The target was the ferrous iron transporter FeoA-like domain-containing protein from Helicobacter.

Target sequence: MTSNTANALDTLETTTLNAITLDECKPNHCYKITSIHFTNQAIKERLASFGVVRGALCTILCAAPNKATLSIQVNQTLVALRGEEAKLIFVEPIHR

Starting minibinder: QYLLIIYDKDGEEDFVFKVPKDLKEKERQEMFFSDGTKVIIEFFDDKYRVQFKKPNGTIEYKELVNNDSFKIKILGKIIELIKV

Predicted complex (target, then binder):
């Protein structure tokens, strides 16, 4: 009856291997979102409503050098992200 | 080309946005934040208008007249528009 002991380590390991995070991306390059690991459900749902979801294509437009914040374009939507949010969004580069 | 910069309470650049240089009369750029805040930049009557809309419905805007750079305060945040 007590087989529900959480294995949080497995969850972390399956989502971080060989991926770069959005905050490590270069401006004016296109990326595909491979996974998103927000802990705040309200933020996750709001960003999903803007199209920030697994499989989405995004372009990095600007970054603030001191705060690691960035603005991205997903489809036709511009979204501002803080560094702590961008660190939880994993991407892979796209060959243009 | 203009940069719109939003500063935090410590005076550091919190967010930086490029304003499209081809923004036409009554055309606007909207930017969405994870907290539900929206920033809207319009070009209107040969001026830029910057609107800050909080998710609770609070709205403030300022019009920026024809200077090369401006620093203004909207809803307690310092916002700067810089020509680059």
């Amino acid at each position: 009856m007590t087989s529900n002991t959480a294995n949080a380590l497995d969850t972390l390991e399956t989502t971080t291997l060989n991926a770069i995070t959005l905050d490590e991306c270069k401006p004016n390059h296109c990326y595909k979102i491979t996974s998103i690991h927000f802990t705040n459900q309200a933020i996750k749902e709001r960003l999903a409503s803007f199209g920030v979801v697994r499989g989405a294509l995004c372009t990095i437009l600007c970054a603030a050098p001191n705060k690691a914040t960035l603005s991205i374009q997903v489809n036709q939507t511009l979204v501002a992200l803080r560094g702590e949010e961008a660190k939880l969004i994993f991407v892979e580069p796209i060959h243009r | 080309q203009y940069l719109l910069i939003i500063y935090d309470k410590d005076g550091e650049e919190d967010f930086v946005f490029k304003v499209p240089k081809d923004l036409k009369e009554k055309e606007r750029q909207e930017m969405f934040f994870s907290d539900g805040t929206k920033v809207i930049i319009e070009f209107f009557d040969d001026k830029y208008r910057v609107q800050f809309k909080k998710p609770n419905g609070t709205i403030e805007y300022k019009e920026l007249v024809n200077n090369d750079s401006f620093k203004i305060k909207i809803l307690g945040k310092i916002i700067e528009l810089i020509k680059v």

All structures and binding effects described here were computed rather than measured, however believable they may seem.

## Mutant 1: M31L

M31L gave a predicted loss against the starting design. The binder's M31, in its third strand, had rested against target L78, but the leucine mutant could not be placed reliably on the target. Leucine is also hydrophobic, so methionine's longer, more flexible chain may have been what suited this spot.

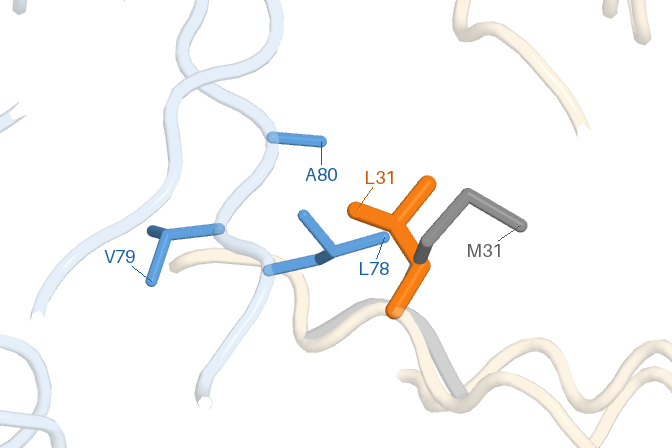
M31L beside target L78, V79 and A80, with the old side chain in gray, the new one in orange and target residues in blue. Only one of the repeated predictions is pictured each time, with dashes for its possible hydrogen bonds; only those that persist from model to model count as bonds in the text.

## Mutant 2: F33W

With F33W, predicted affinity was far lower. In the same binder strand, F33 had lain against target A80, whereas the mutant had no dependable binding mode. Tryptophan's larger ring system may have been too bulky to fit there.

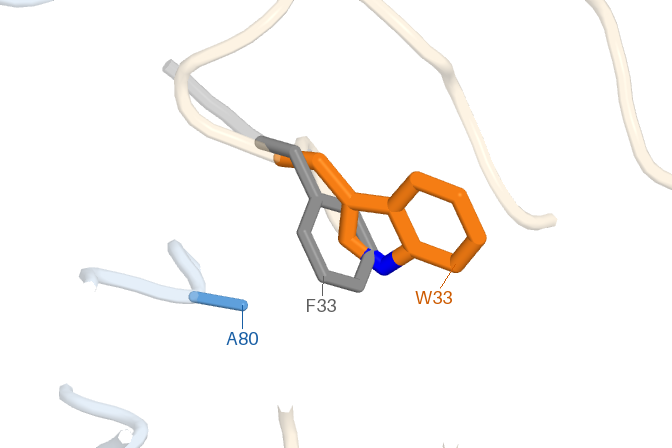
F33W with target A80.

## Mutant 3: F15H/D35K

F15H/D35K was a much poorer predicted binder. F15, in the binder's second strand, had covered target T69, A80, L81 and R82, while its loop residue D35 grazed target R46. The mutant's position was uncertain. A more polar ring at 15 or a positive charge near R46 could each have been responsible.

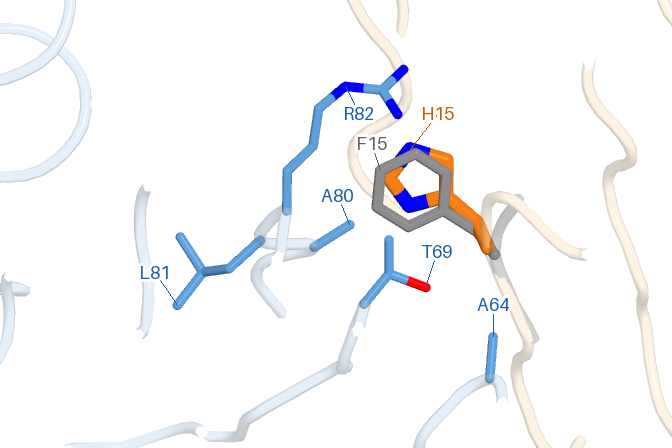
F15H laid onto the earlier design's pose, near target T69, A80, L81 and R82.

## Mutant 4: E30T

E30T produced a predicted gain and became the incumbent. Glutamate and threonine alike only brushed target L78, but the neighboring binder residue, M31, now also reached target S71, V79 and A80. Threonine favors strand conformations, so it may have helped indirectly by seating the third strand more closely.

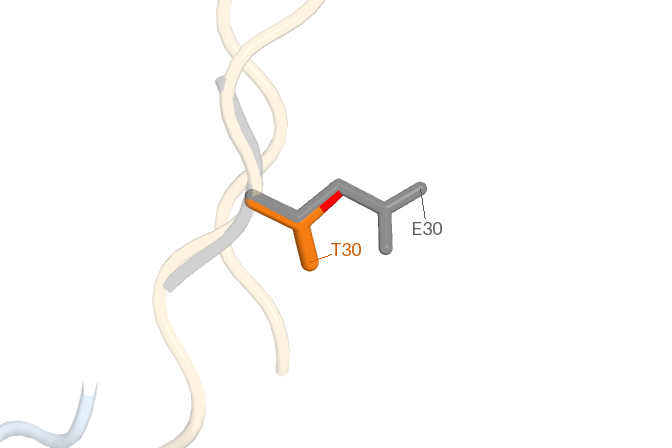
E30T, with no target residue close enough to be drawn.

## Mutant 5: E12R/F32K

E12R/F32K was predicted to destabilize the complex. The binder's loop residue E12 had hydrogen-bonded to target N66, while arginine made no lasting contact. K32 kept phenylalanine's contacts with target F50 and T77 and its backbone hydrogen bonds to L78 and A80. The cost could have come from the missing loop bond or from replacing a ring beside F50 with a charged chain.

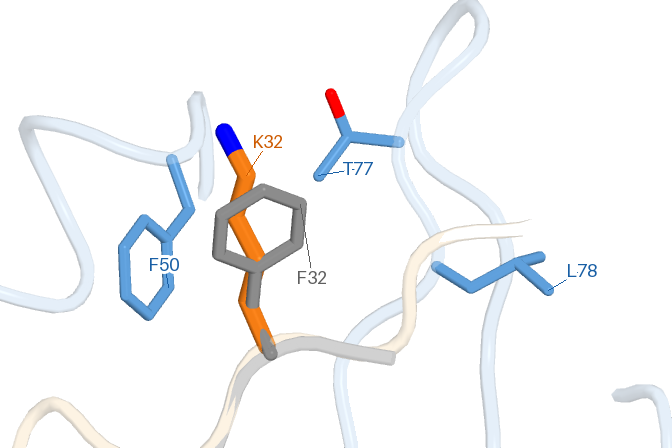
F32K among target F50, T77 and L78.

## Mutant 6: F15Y/F43R

Predicted affinity was lower for F15Y/F43R. The binder's Y15 still met target T69 and A80 but no longer L81 or R82. Binder S34 gained a backbone hydrogen bond to A80 but left L47, while binder F17 and M31 lost touch with A80 and V79, respectively. Position 43 had no persistent target contact either way. The added hydroxyl may have shifted the interface, or the arginine may have disturbed the binder's fold.

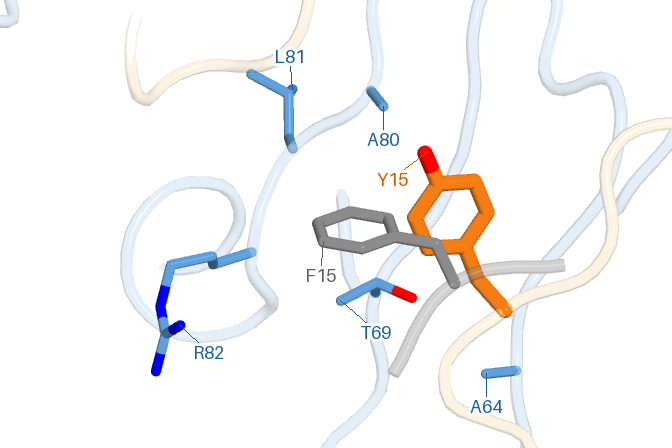
F15Y with target T69, A80, L81 and R82.

## Mutant 7: E13Y/F15A

E13Y/F15A brought a large predicted loss. The binder's loop residue E13 had only skimmed target A64 and K67, and the mutant yielded no trustworthy arrangement. Alanine removed the ring at binder position 15, a plausible cause, although the bulky tyrosine in the loop could also have interfered.

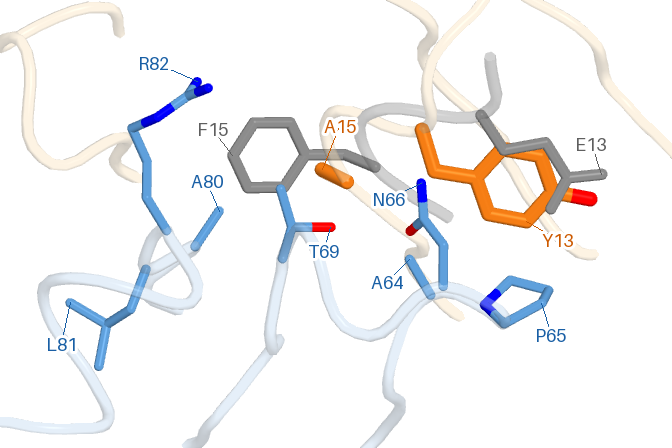
F15A and E13Y near target A64, P65, N66, T69, A80, L81 and R82.

## Mutant 8: F33A/K77G

F33A/K77G was a better predicted binder and replaced the incumbent. Where the binder's F33 had leaned on target A80, alanine made only glancing contact with R46, F50 and A80. Position 77, in the binder's eighth strand, had no stable target contact before or after.

Elsewhere, binder L3, I5 and E13 gained contacts with target C62, P65 and A64, respectively, while F15 let go of T69 and R82, and F17 of S71. Less bulk at 33 may have let the binder settle differently, consistent with the tryptophan result, but the effect of K77G could not be separated out.

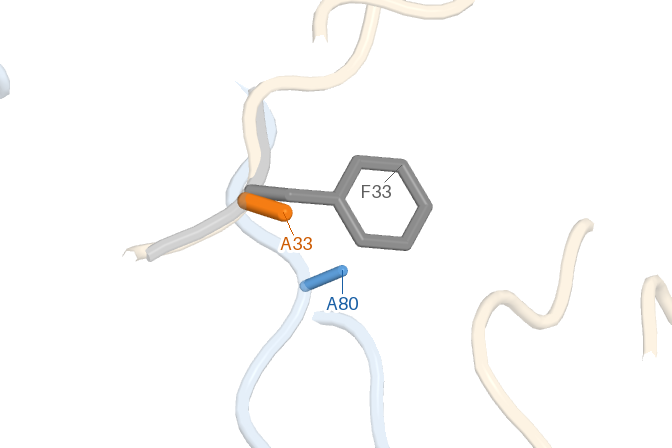
F33A with target A80.

## Mutant 9: E13D

E13D left predicted affinity essentially unchanged, so the incumbent stayed. The binder's E13 had by now been touching target A64, N66 and T69 and hydrogen-bonding to the backbone of N66, K67 and A68. The shorter aspartate maintained none of this, and binder I5 lost target P65. Those interactions therefore appeared to contribute little overall.

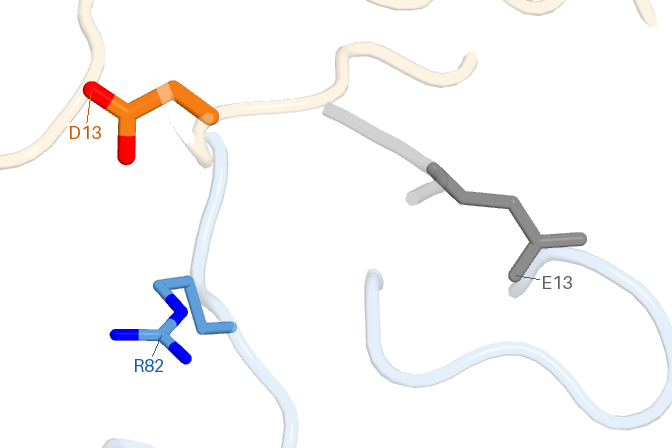
E13D with target R82, the old binder laid onto the new pose.

## Mutant 10: E13Y/S34K

For E13Y/S34K, the predicted loss was large. The mutations replaced the binder's E13 and also its loop residue S34, which had touched target L47 and hydrogen-bonded to E85. No reliable complex emerged. Lysine might have paired with E85, but it was perhaps too long for the site. Tyrosine at 13 again could not be judged separately.

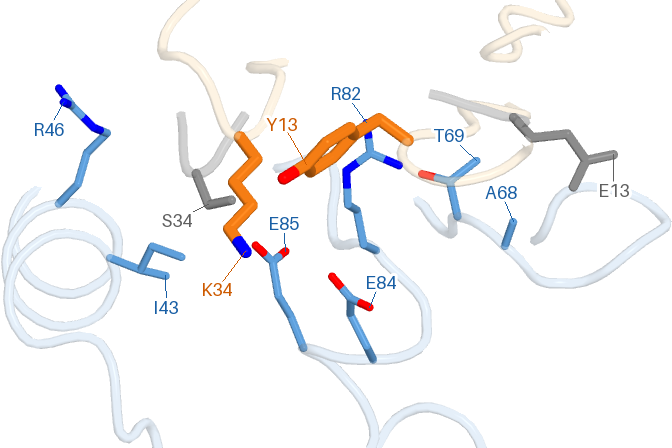
E13Y/S34K laid onto the earlier design's pose, near target R46, A68, T69, R82 and E85.

## Mutant 11: F32P

F32P was predicted to destabilize the complex severely. Proline still touched target F50 and T77 and kept the backbone hydrogen bond to A80, but the bond to L78 disappeared. Binder M31 also lost target S71 and V79, and E13 lost T69. Added contacts from binder F15 to L81 and R82, and from F17 to A80, did not compensate. Proline has no backbone NH to donate, so it probably weakened the pairing between binder and target strands.

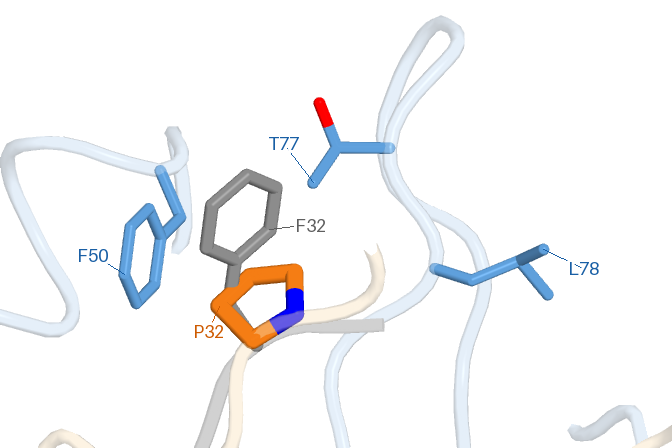
F32P among target F50, T77 and L78.

## Mutant 12: S34D

S34D made a far poorer predicted binder. The binder's serine had sat against target L47 and bonded to E85, whereas the aspartate mutant could not be positioned with confidence. Its negative charge may have repelled E85. Since the lysine-containing mutant had also fared badly, the site seemed to prefer a small, neutral hydrogen-bond donor.

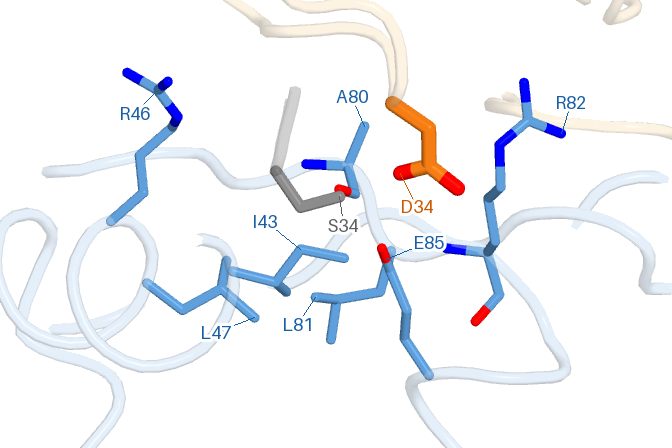
S34D laid onto the earlier design's pose, near target R46, L47 and E85.

## Mutant 13: E13P

Predicted affinity was higher with E13P, which became the incumbent. Proline nestled against target A68 and T69, giving up glutamate's contacts with A64 and N66 and its hydrogen bonds to that target loop. Binder I5 again lost target P65. Aspartate had already suggested that these bonds were dispensable, and proline may have added an advantage by stiffening the binder's loop just before the second strand.

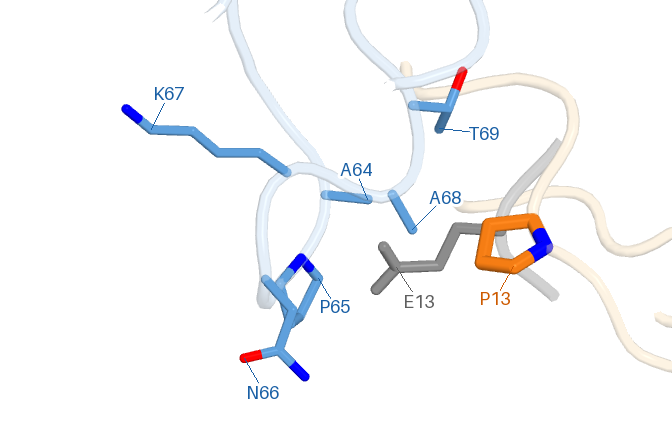
E13P alongside target residues A64 to T69.

## Mutant 14: D14L/F32Y

D14L/F32Y was predicted to stabilize the complex and took over as the incumbent. In the binder's second strand, L14 kept the backbone hydrogen bond to target T69 and exchanged aspartate's salt bridge with R82 for side-chain packing against it. Y32 preserved the contacts with target F50 and T77 and the backbone bonds to L78 and A80. Leucine may have suited the nonpolar part of the arginine, but either mutation could have supplied the gain.

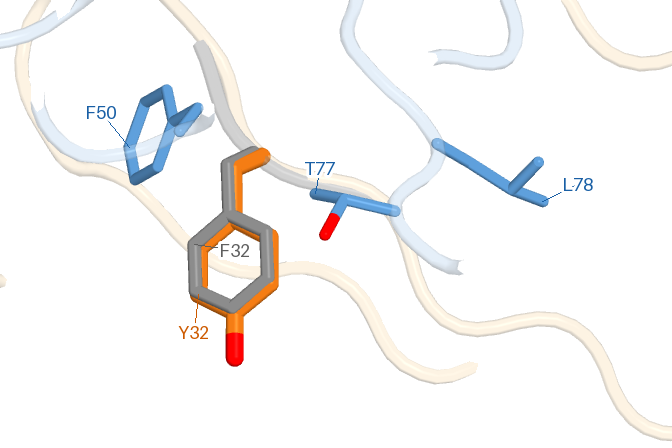
F32Y among target F50, T77 and L78.

## Mutant 15: K53I

K53I made no appreciable difference to predicted affinity and was not kept. Neither lysine nor isoleucine at this position in the binder's fifth strand engaged the target consistently, which probably explains why removing the charge mattered so little.

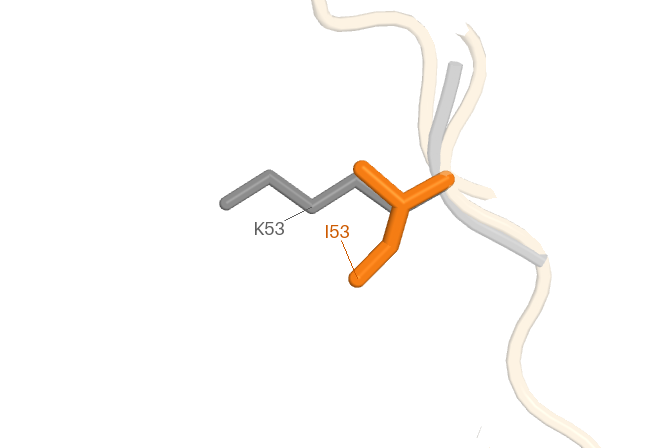
K53I, with no target residue near enough to be shown.

## Mutant 16: I78Y

I78Y was about as good a predicted binder as the incumbent, which was retained. This position in the binder's eighth strand had no sustained target contact with either side chain, so the aromatic ring apparently added nothing to the interface.

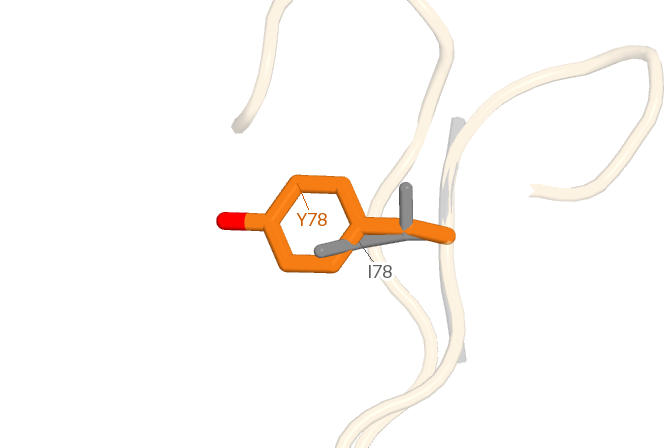
I78Y, with no target residue within drawing range.

## The resulting design

The best design was mutant 14, carrying E13P/D14L/E30T/F32Y/F33A/K77G. It was a far better predicted binder than the start, and its interface was modelled with confidence.

Final sequence: QYLLIIYDKDGEPLFVFKVPKDLKEKERQTMYASDGTKVIIEFFDDKYRVQFKKPNGTIEYKELVNNDSFKIKILGGIIELIKV

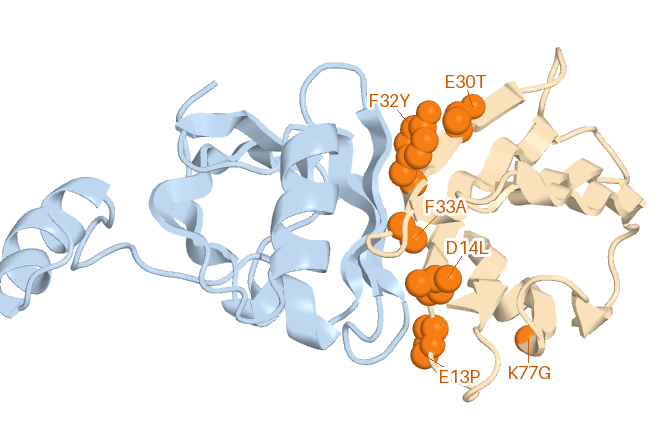
The whole final complex, with the target in pale blue, the binder in pale orange and side chains that differ from the start as orange spheres.

## What the predictions favored

The predictions favored a binder whose third strand paired with the target backbone at L78 and A80. Binder position 32 did best with an aromatic ring beside target F50 and T77 and a free backbone NH. Around it, the preferred residues were threonine at 30, methionine at 31 spanning target S71 and L78 to A80, and serine at 34 between target L47 and E85. A small side chain at 33 was favored, though alanine was tested only with K77G.

In the binder's second strand, L14 and V16 hydrogen-bonded through their backbones to target T69 and S71. V16 also covered target C62 to A64, and F15 lay against A80. Every mutant that replaced F15 was a poorer predicted binder, although each carried another mutation. Proline suited the preceding loop at 13, and the final model had a salt bridge from binder D8 to target R82, with none needed from position 14.

The predictions argued against leucine at binder position 31, proline at 32, extra bulk at 33 and charge at 34. The substitutions at 53 and 78, away from the interface, offered no predicted benefit.